The target was the IrrE N-terminal-like domain-containing protein of Acetobacter malorum.

Target sequence: MTAMEIWDLALACKRNGITKIYVKETVLPPSFDGTFVRMTSEKGDGDVCYVYLNENLPSHWKEFVIAKELMHCWSPGKTYIGEPERAGQLVQALTTTSGKYTASVAADVGAIVAAAEVMLPIYTLERDLAKSLSTEEIASRHNLHPDVAKTICSIELMHMRKNGCL

Starting minibinder sequence: EREREREREREREKLYFKLRIKRFVYIMVKNFVEDVKKELGNSKSAKSKKRVKKRYKKKIKIYIKNFDDYDVEEIREFLKDL

In silico complex, binder last:
Amino acid sequence: MTAMEIWDLALACKRNGITKIYVKETVLPPSFDGTFVRMTSEKGDGDVCYVYLNENLPSHWKEFVIAKELMHCWSPGKTYIGEPERAGQLVQALTTTSGKYTASVAADVGAIVAAAEVMLPIYTLERDLAKSLSTEEIASRHNLHPDVAKTICSIELMHMRKNGCL
Amino acid sequence: EREREREREREREKLYFKLRIKRFVYIMVKNFVEDVKKELGNSKSAKSKKRVKKRYKKKIKIYIKNFDDYDVEEIREFLKDL
């Protein structure tokens, strides 16, 4: 599943109450590849979400980082109340001297694992590995950059993906 | 035949997406409960504990609303007691 398909599902899910999702590149602390901001409407018109990408993020990582941040469309603890100006102010505060504004490490890992599982499901990967396909061949079959596929298929992330499957 | 196989694969992918979203939400709720327990455990007075509970009350209602599909009764009962 691609980041665009995840985006479409986030908008189509009426339970989420999201009417618009924007992707913007901006200045972020070097430790941030991206961040997610959700603005809750006081009028009940629906929420507006922003996926901010670090402007220095390599282009071949953009889709995976977008997919990871889009997982937070389903996160109940990531709702912010405000207008577009408040979202910009929050991003500016995150670009100050402190990296203390990151989400919980466990929450960030959860989003990474979920995005990896959605973009390259474990059952598909195991099928490809059973055919003795290389990481480059797996990347090509799933329209992923080789570096992204290498990270998704890393020993550490594979351990988390398998332990997370019930 | 090929069309039916493509439809089955798309259907499997959508079901798998729903499964992974359920797991992600479960992890988020579990981490939230652990954060609340830690803050309550660090509170030394009844006033401090009451302030913590009031601060989280809005988020607790949101989490309970979203929890119906990911039922862990222990977490649900903890949130209701706050």
């Amino acid at each position: 599943m691609t980041a665009m398909e995840i985006w479409d599902l986030a908008l189509a899910c009426k339970r989420n109450g999201i009417t618009k999702i924007y992707v913007k590149e901006t200045v972020l602390p070097p430790s941030f590849d991206g961040t997610f901001v959700r603005m809750t409407s006081e009028k009940g018109d629906g929420d507006v979400c922003y996926v901010y990408l670090n402007e220095n993020l390599p282009s071949h990582w953009k889709e995976f980082v977008i997919a990871k941040e889009l997982m937070h469309c389903w996160s109940p603890g990531k709702t912010y109340i405000g207008e577009p100006e408040r979202a910009g102010q929050l991003v500016q505060a995150l670009t100050t001297t402190s990296g203390k504004y990151t989400a919980s490490v466990a929450a960030d890992v959860g989003a990474i694992v979920a995005a990896a599982e959605v973009m390259l499901p474990i059952y598909t990967l195991e099928r490809d590995l059973a055919k003795s396909l290389s990481t480059e061949e797996i990347a090509s079959r799933h329209n992923l950059h080789p570096d992204v596929a290498k990270t998704i298929c890393s020993i550490e992330l594979m351990h988390m993906r398998k332990n997370g499957c019930l | 035949e090929r069309e039916r196989e493509r439809e089955r694969e798309r259907e499997r992918e959508k079901l798998y997406f729903k499964l992974r979203i359920k797991r992600f939400v479960y992890i988020m709720v579990k981490n939230f409960v652990e954060d609340v327990k830690k803050e309550l455990g660090n509170s030394k007075s009844a006033k401090s504990k009451k302030r913590v509970k009031k601060r989280y009350k809005k988020k607790i209602k949101i989490y309970i609303k979203n929890f119906d599909d990911y039922d862990v009764e222990e977490i649900r009962e903890f949130l209701k007691d706050l």

All structures and effects on binding described here were computational predictions, not measurements.

The first variant carried the binder mutations I27→V/K65→G, and its predicted affinity was lower than that of the starting design. Binder I27 had only grazed target A106, while the backbone of K65, in helix 2, had hydrogen-bonded to target R15. Glycine may have loosened that helix, but the variant could not be placed reliably on the target. The starting design remained the template, the best design so far and the basis for further mutation.

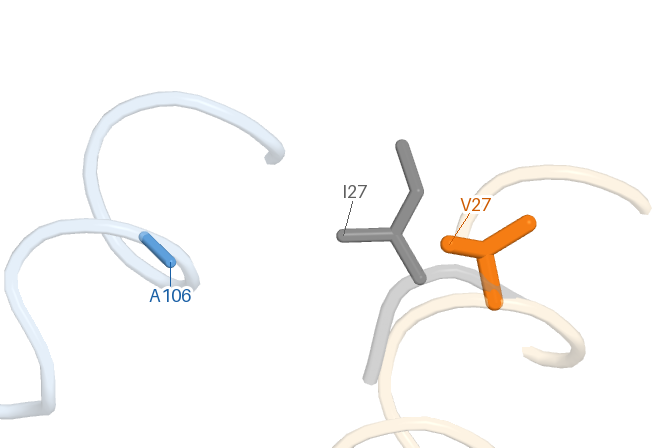
I27→V near target A106, with the variant laid onto the template's pose; in close-ups the old side chain is gray, the new one orange and target residues blue. Dashes in these pictures mark polar contacts in a single prediction; a bond that most other predictions lack is treated as absent in the text.

M28→V/N66→T left predicted affinity about the same, and neither mutation was kept. In helix 1, valine retained the methionine's contact with target A107 and exchanged target S75 for P76. Threonine, like the asparagine before it, only brushed the target around R15. Smaller side chains seemed tolerable at these positions.

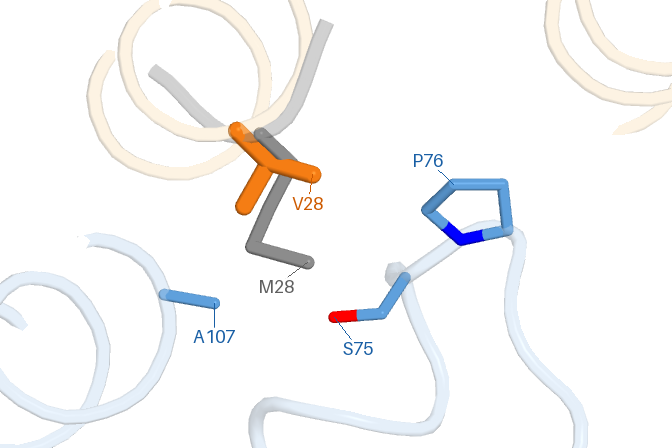
M28→V beside target S75, P76 and A107.

With F24→Y/F32→Y/K61→R/E74→D, predicted affinity was higher, and the variant became the template. Binder Y24 occupied the phenylalanine's site among target M71, W74, G110 and A111, adding a hydrogen bond to the M71 backbone and contacts with target A114 and L166. Binder Y32 reached target P76, as did the unchanged V29 and K59. Positions 61 and 74 made no lasting contact, so the tyrosines were the likelier contributors, although no mutation was tested alone.

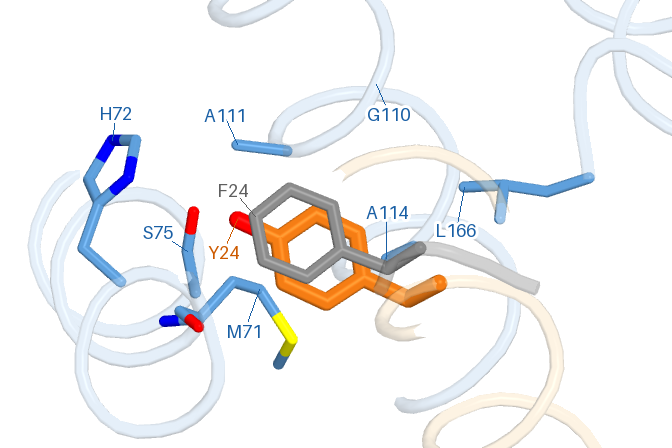
F24→Y among target M71, G110, A111, A114 and L166.

Predicted affinity was far lower for R10→Y/R20→D, which was discarded. Binder R10 had made no steady contact, but R20 had formed a salt bridge with target E117 and a hydrogen bond to the backbone of target L166. No dependable model of the new complex emerged. Aspartate would have placed a negative charge beside the target's glutamate, a plausible source of repulsion.

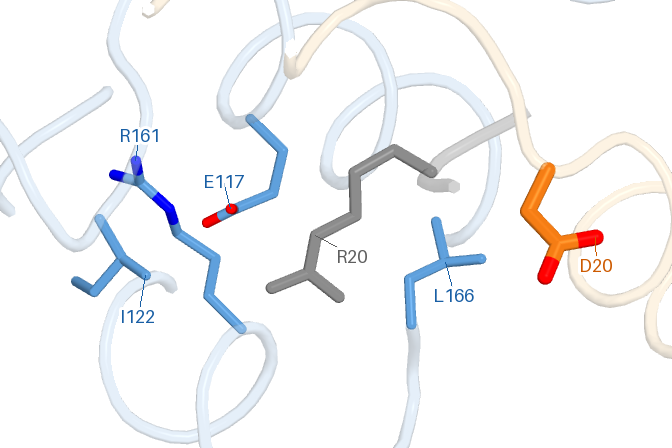
R20→D, superposed on the template's pose, near target E117, R161 and L166.

The variant I21→E/K65→R also had far lower predicted affinity and was set aside. Binder I21 had rested against target M71 and W74, and K65 had lain near the like charge of target R15. The variant's binding mode was uncertain. Arginine preserved an existing charge, whereas glutamate brought a new one to a nonpolar surface, so the cost of stripping water from a carboxylate was the more likely explanation.

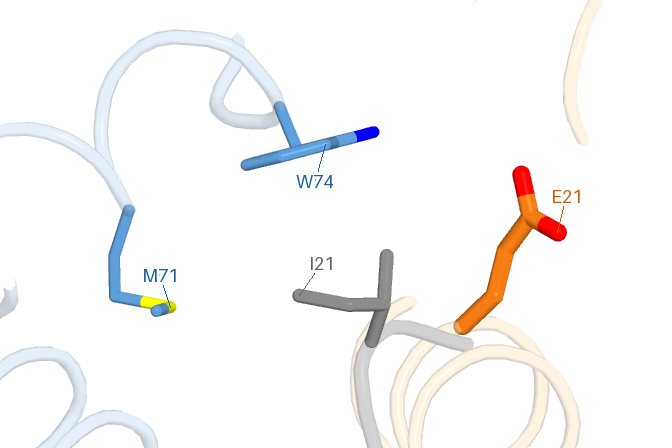
I21→E, overlaid on the template's pose, beside target M71 and W74.

Combining Y16→F/I27→W/M28→L/N66→W gave much lower predicted affinity, leaving the template unchanged. Binder Y16 had hydrogen-bonded to target E117, and N66 to target R15, while I27 and M28 had touched target L166 and S75, respectively. Phenylalanine lacked the tyrosine's hydroxyl, and the tryptophans may have crowded their sites. Without a trustworthy pose, these possibilities could not be separated.

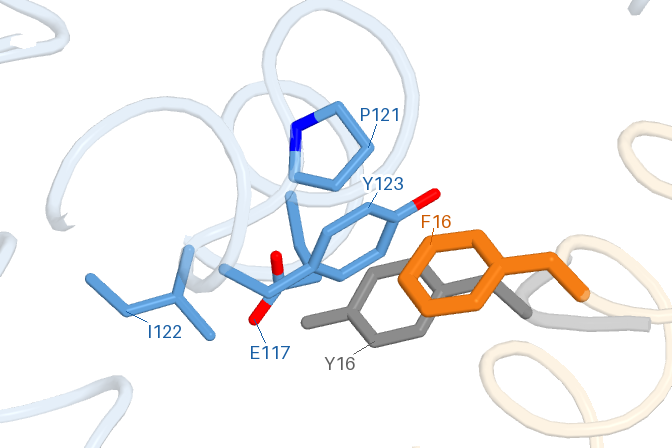
Y16→F beside target E117, P121 and Y123.

For F17→T/Y32→W, predicted affinity was far below the template's, and the pair was dropped. Binder F17 had filled a hydrophobic patch formed by target M1, L9, W74 and V118, and Y32 had lain against target P76. The variant found no well-defined position. A small, polar threonine would probably have covered the patch poorly, though the larger ring at position 32 may also have interfered.

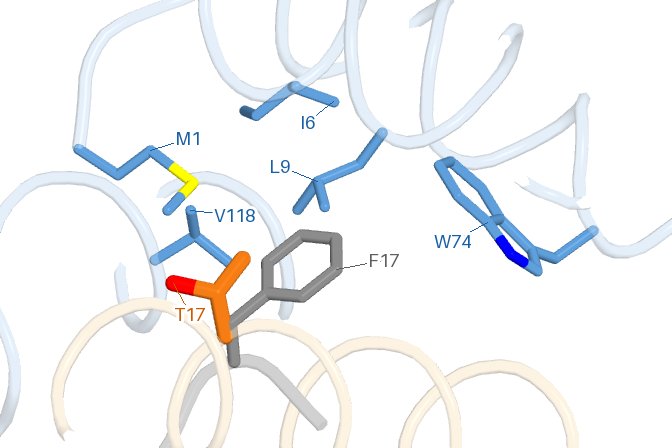
F17→T among target M1, I6, L9, W74 and V118.

E13→R/F17→Y likewise made predicted affinity far lower and was not retained. Binder E13 had hydrogen-bonded to the backbone of target M1 while lying close to the like-charged target E5. Arginine might have relieved that repulsion, but no benefit was evident, and the complex could not be modelled with confidence. Disturbing the hydrogen bond, or pushing a hydroxyl into the nonpolar surroundings of binder F17, could have accounted for the loss.

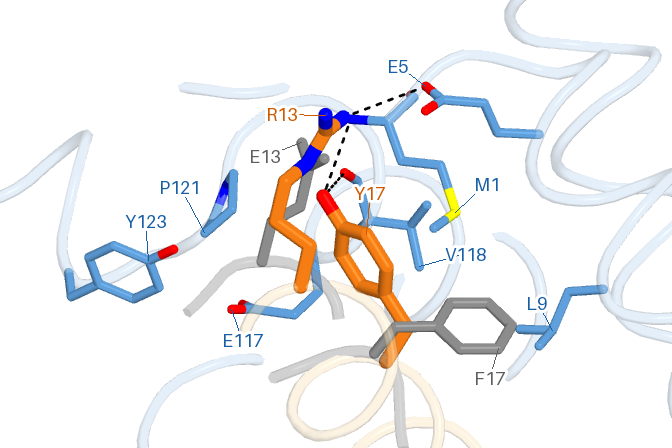
F17→Y and E13→R near target M1, E5, L9 and V118.

The pair R20→I/I27→V raised predicted affinity and was carried forward. Isoleucine gave up the arginine's salt bridge and hydrogen bond, and instead lay against target A114, E117 and V118. Binder V27 kept the contact with target L166. The neighborhood of position 20 thus appeared to reward nonpolar packing without requiring a charge pair, a reading consistent with the earlier aspartate result, although the valine's share was unknown.

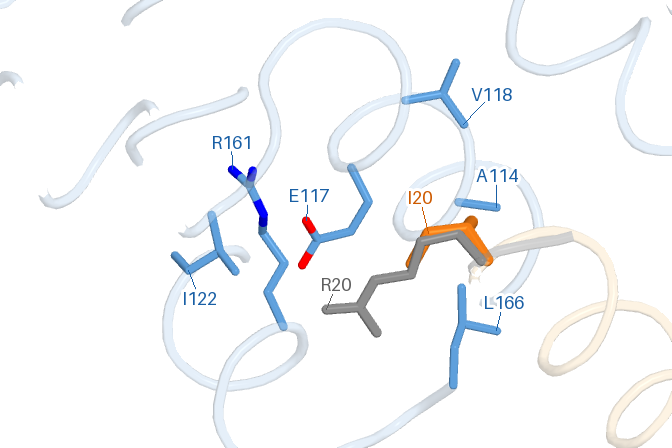
R20→I beside target A114, E117, V118 and L166.

Predicted affinity fell sharply with R12→N/Y16→K/K59→R/Y63→K, so the template stood. Binder R12 and Y16 had both leaned on target Y123, with Y16 also engaging target E117 and P121. In helix 2, Y63 had covered target W74, S75 and P76, and K59 had bonded to the backbone of target G77. No reliable arrangement was found for the variant. Replacing aromatic rings with flexible, charged lysines probably weakened both regions at once.

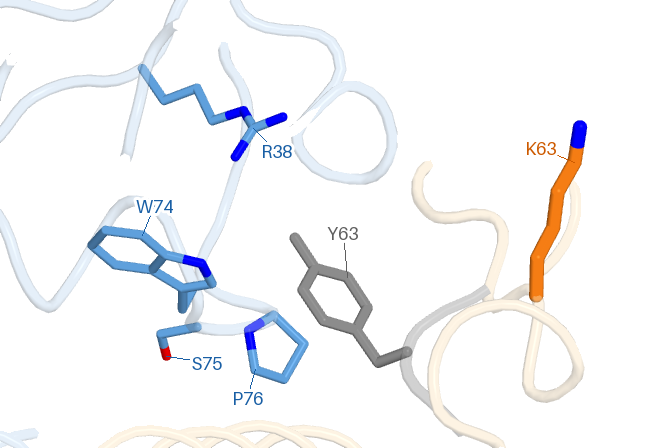
Y63→K, laid onto the template's pose, near target R38, W74, S75 and P76.

The single mutation S43→M gave higher predicted affinity and joined the template. Position 43 lay in a binder loop, where neither serine nor methionine touched the target consistently. The contacts did not explain the gain.

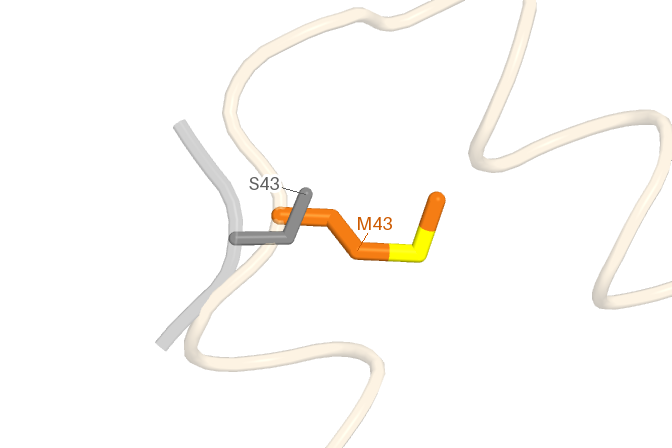
S43→M, with no target residue close enough to be drawn.

Y24→F/Y63→H produced higher predicted affinity, and both mutations were adopted. The restored phenylalanine lost the hydrogen bond to target M71 but kept most of the tyrosine's packing, suggesting that the ring mattered more than the hydroxyl. Binder H63 bonded to the backbone of target W74, where Y63 had bonded to that of S75, and stayed against target S75 and P76. Nearby, binder N66 gained contact with target N16, and F67 with target C13 and N16, while V25 drew back from target W74. Helix 2 may have settled more closely onto the target.

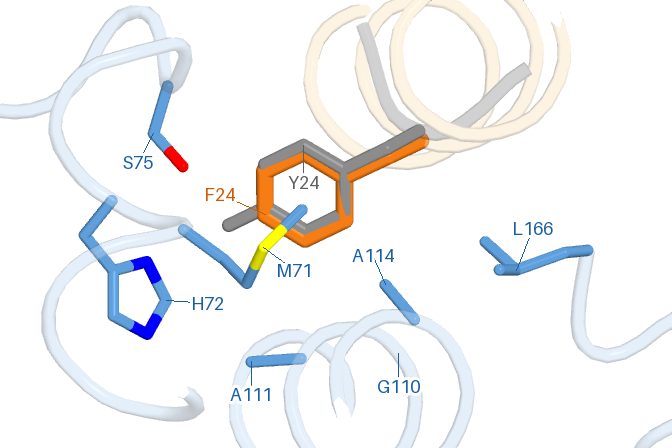
Y24→F among target M71, G110, A111, A114 and L166.

With F24→N/V25→R/Y32→H/Y70→E, predicted affinity was far lower, and the variant was discarded. Of the pocket that binder F24 had filled, asparagine reached only target A114. Binder H32 lost target P76, and E70, in a loop, lost target W74. Although R25 now lay against that tryptophan, it apparently could not make up for so much lost aromatic packing. The hydrogen bonds from binder K59 to the target backbone also disappeared.

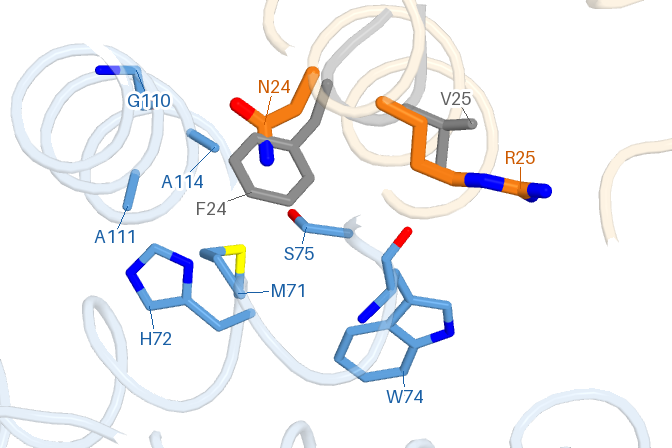
F24→N and V25→R near target M71, W74, G110, A111 and A114.

Predicted affinity was essentially unchanged by N31→S, which was not kept. Asparagine had skimmed target A106 and A107, and serine made similarly faint contact with target S104. Binder M28 lost its contact with target S75 at no evident cost. Position 31 appeared to lie on the rim of the interface.

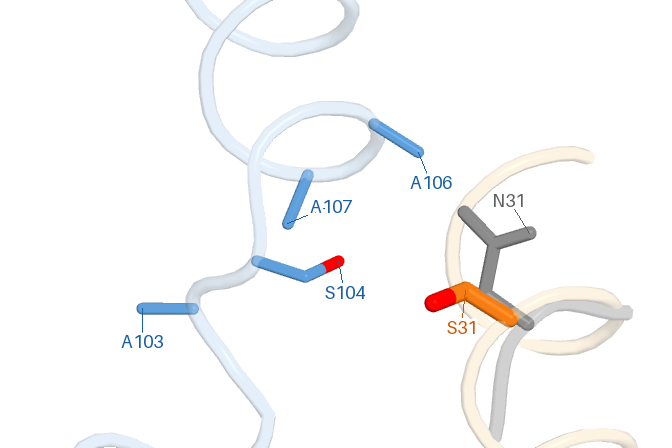
N31→S near target A103, S104, A106 and A107.

The mutations R12→L/N66→L lowered predicted affinity greatly and were dropped. Both leucines kept the old neighbors, target Y123 for position 12 and target R15 and N16 for position 66. Leucine could not, however, reproduce the asparagine's hydrogen bond to the backbone of target R15. Binder K59 also lost its bonds to the backbone of target P76 and G77, and M28 parted from that proline. Staying in contact seemed a poor substitute for these polar links, though neither mutation could be blamed alone.

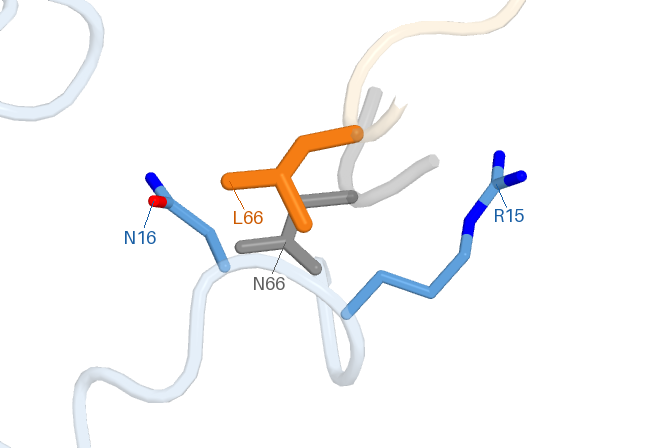
N66→L beside target R15 and N16.

F17→V/K65→E had lower predicted affinity than the template and did not replace it. Valine still touched target M1 and V118 but fell short of target L9 and W74, suggesting that this patch needed size as well as hydrophobicity. Binder E65, despite its complementary charge, only grazed target R15, as lysine had, and formed no salt bridge.

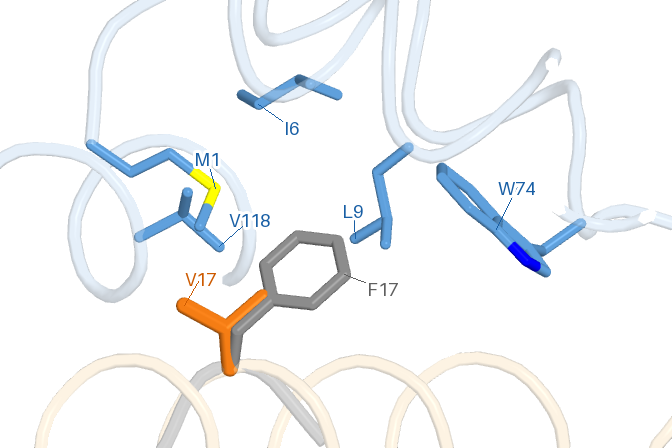
F17→V among target M1, L9, W74 and V118.

For E9→Y/I20→F/M28→L/D68→N, predicted affinity was much lower, and the template was retained. Salt bridges from binder E9 to target R127 and from binder D68 to target R15 both vanished. F20 kept the isoleucine's partners and added target L166, while L28 shifted from target P76 and A107 toward W74. Binder F24 lost target G110 and A111, perhaps displaced by the new ring a helical turn away. Lost charge pairs and crowding were both plausible causes.

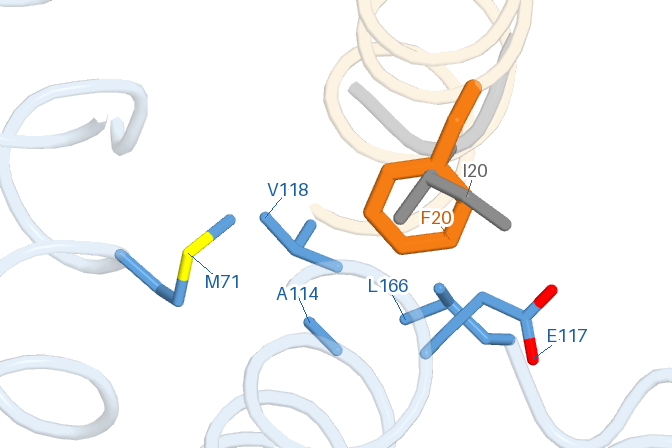
I20→F beside target M71, A114, E117, V118 and L166.

The best design overall was the template established by Y24→F/Y63→H. It differed from the start by R20→I/I27→V/F32→Y/S43→M/K61→R/Y63→H/E74→D, position 24 having returned to phenylalanine. Its predicted affinity was far higher than the starting design's, and its interface was modelled with confidence.

Final minibinder sequence: EREREREREREREKLYFKLIIKRFVYVMVKNYVEDVKKELGNMKSAKSKKRVKKRYKKKIRIHIKNFDDYDVEDIREFLKDL

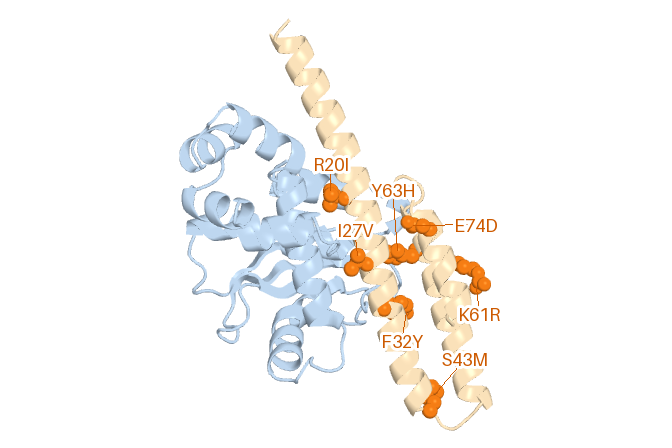
The final complex, with the target pale blue, the binder pale orange and the side chains that differ from the start shown as orange spheres.

The predictions favored a binder that laid a hydrophobic face of helix 1 across the target surface around W74. Its core was a large nonpolar ring at position 17, an aromatic ring at 24 and aliphatic side chains at 20 and 21. At either end, binder Y16 met target E117, P121 and Y123, and binder Y32 met target P76. Polar groups surrounded this core: binder K59, H63 and N66 hydrogen-bonded to the target backbone, and acidic residues at binder positions 9 and 68 paired with target R127 and R15. Methionine at binder position 43 was favored for no visible reason, while positions 28 and 31 tolerated smaller residues.

Because most mutations came in groups, the features to avoid were inferred rather than isolated. The predictions disfavored variants with acidic side chains at binder positions 20 or 21, smaller or more polar residues at 17, asparagine at 24, lysines at 16 and 63, added bulk at 20 or 27, or large nonpolar residues at 66. Giving up a polar interaction was compatible with higher predicted affinity where close nonpolar packing remained, as at positions 20 and 24, but the outlying salt bridges appeared worth preserving.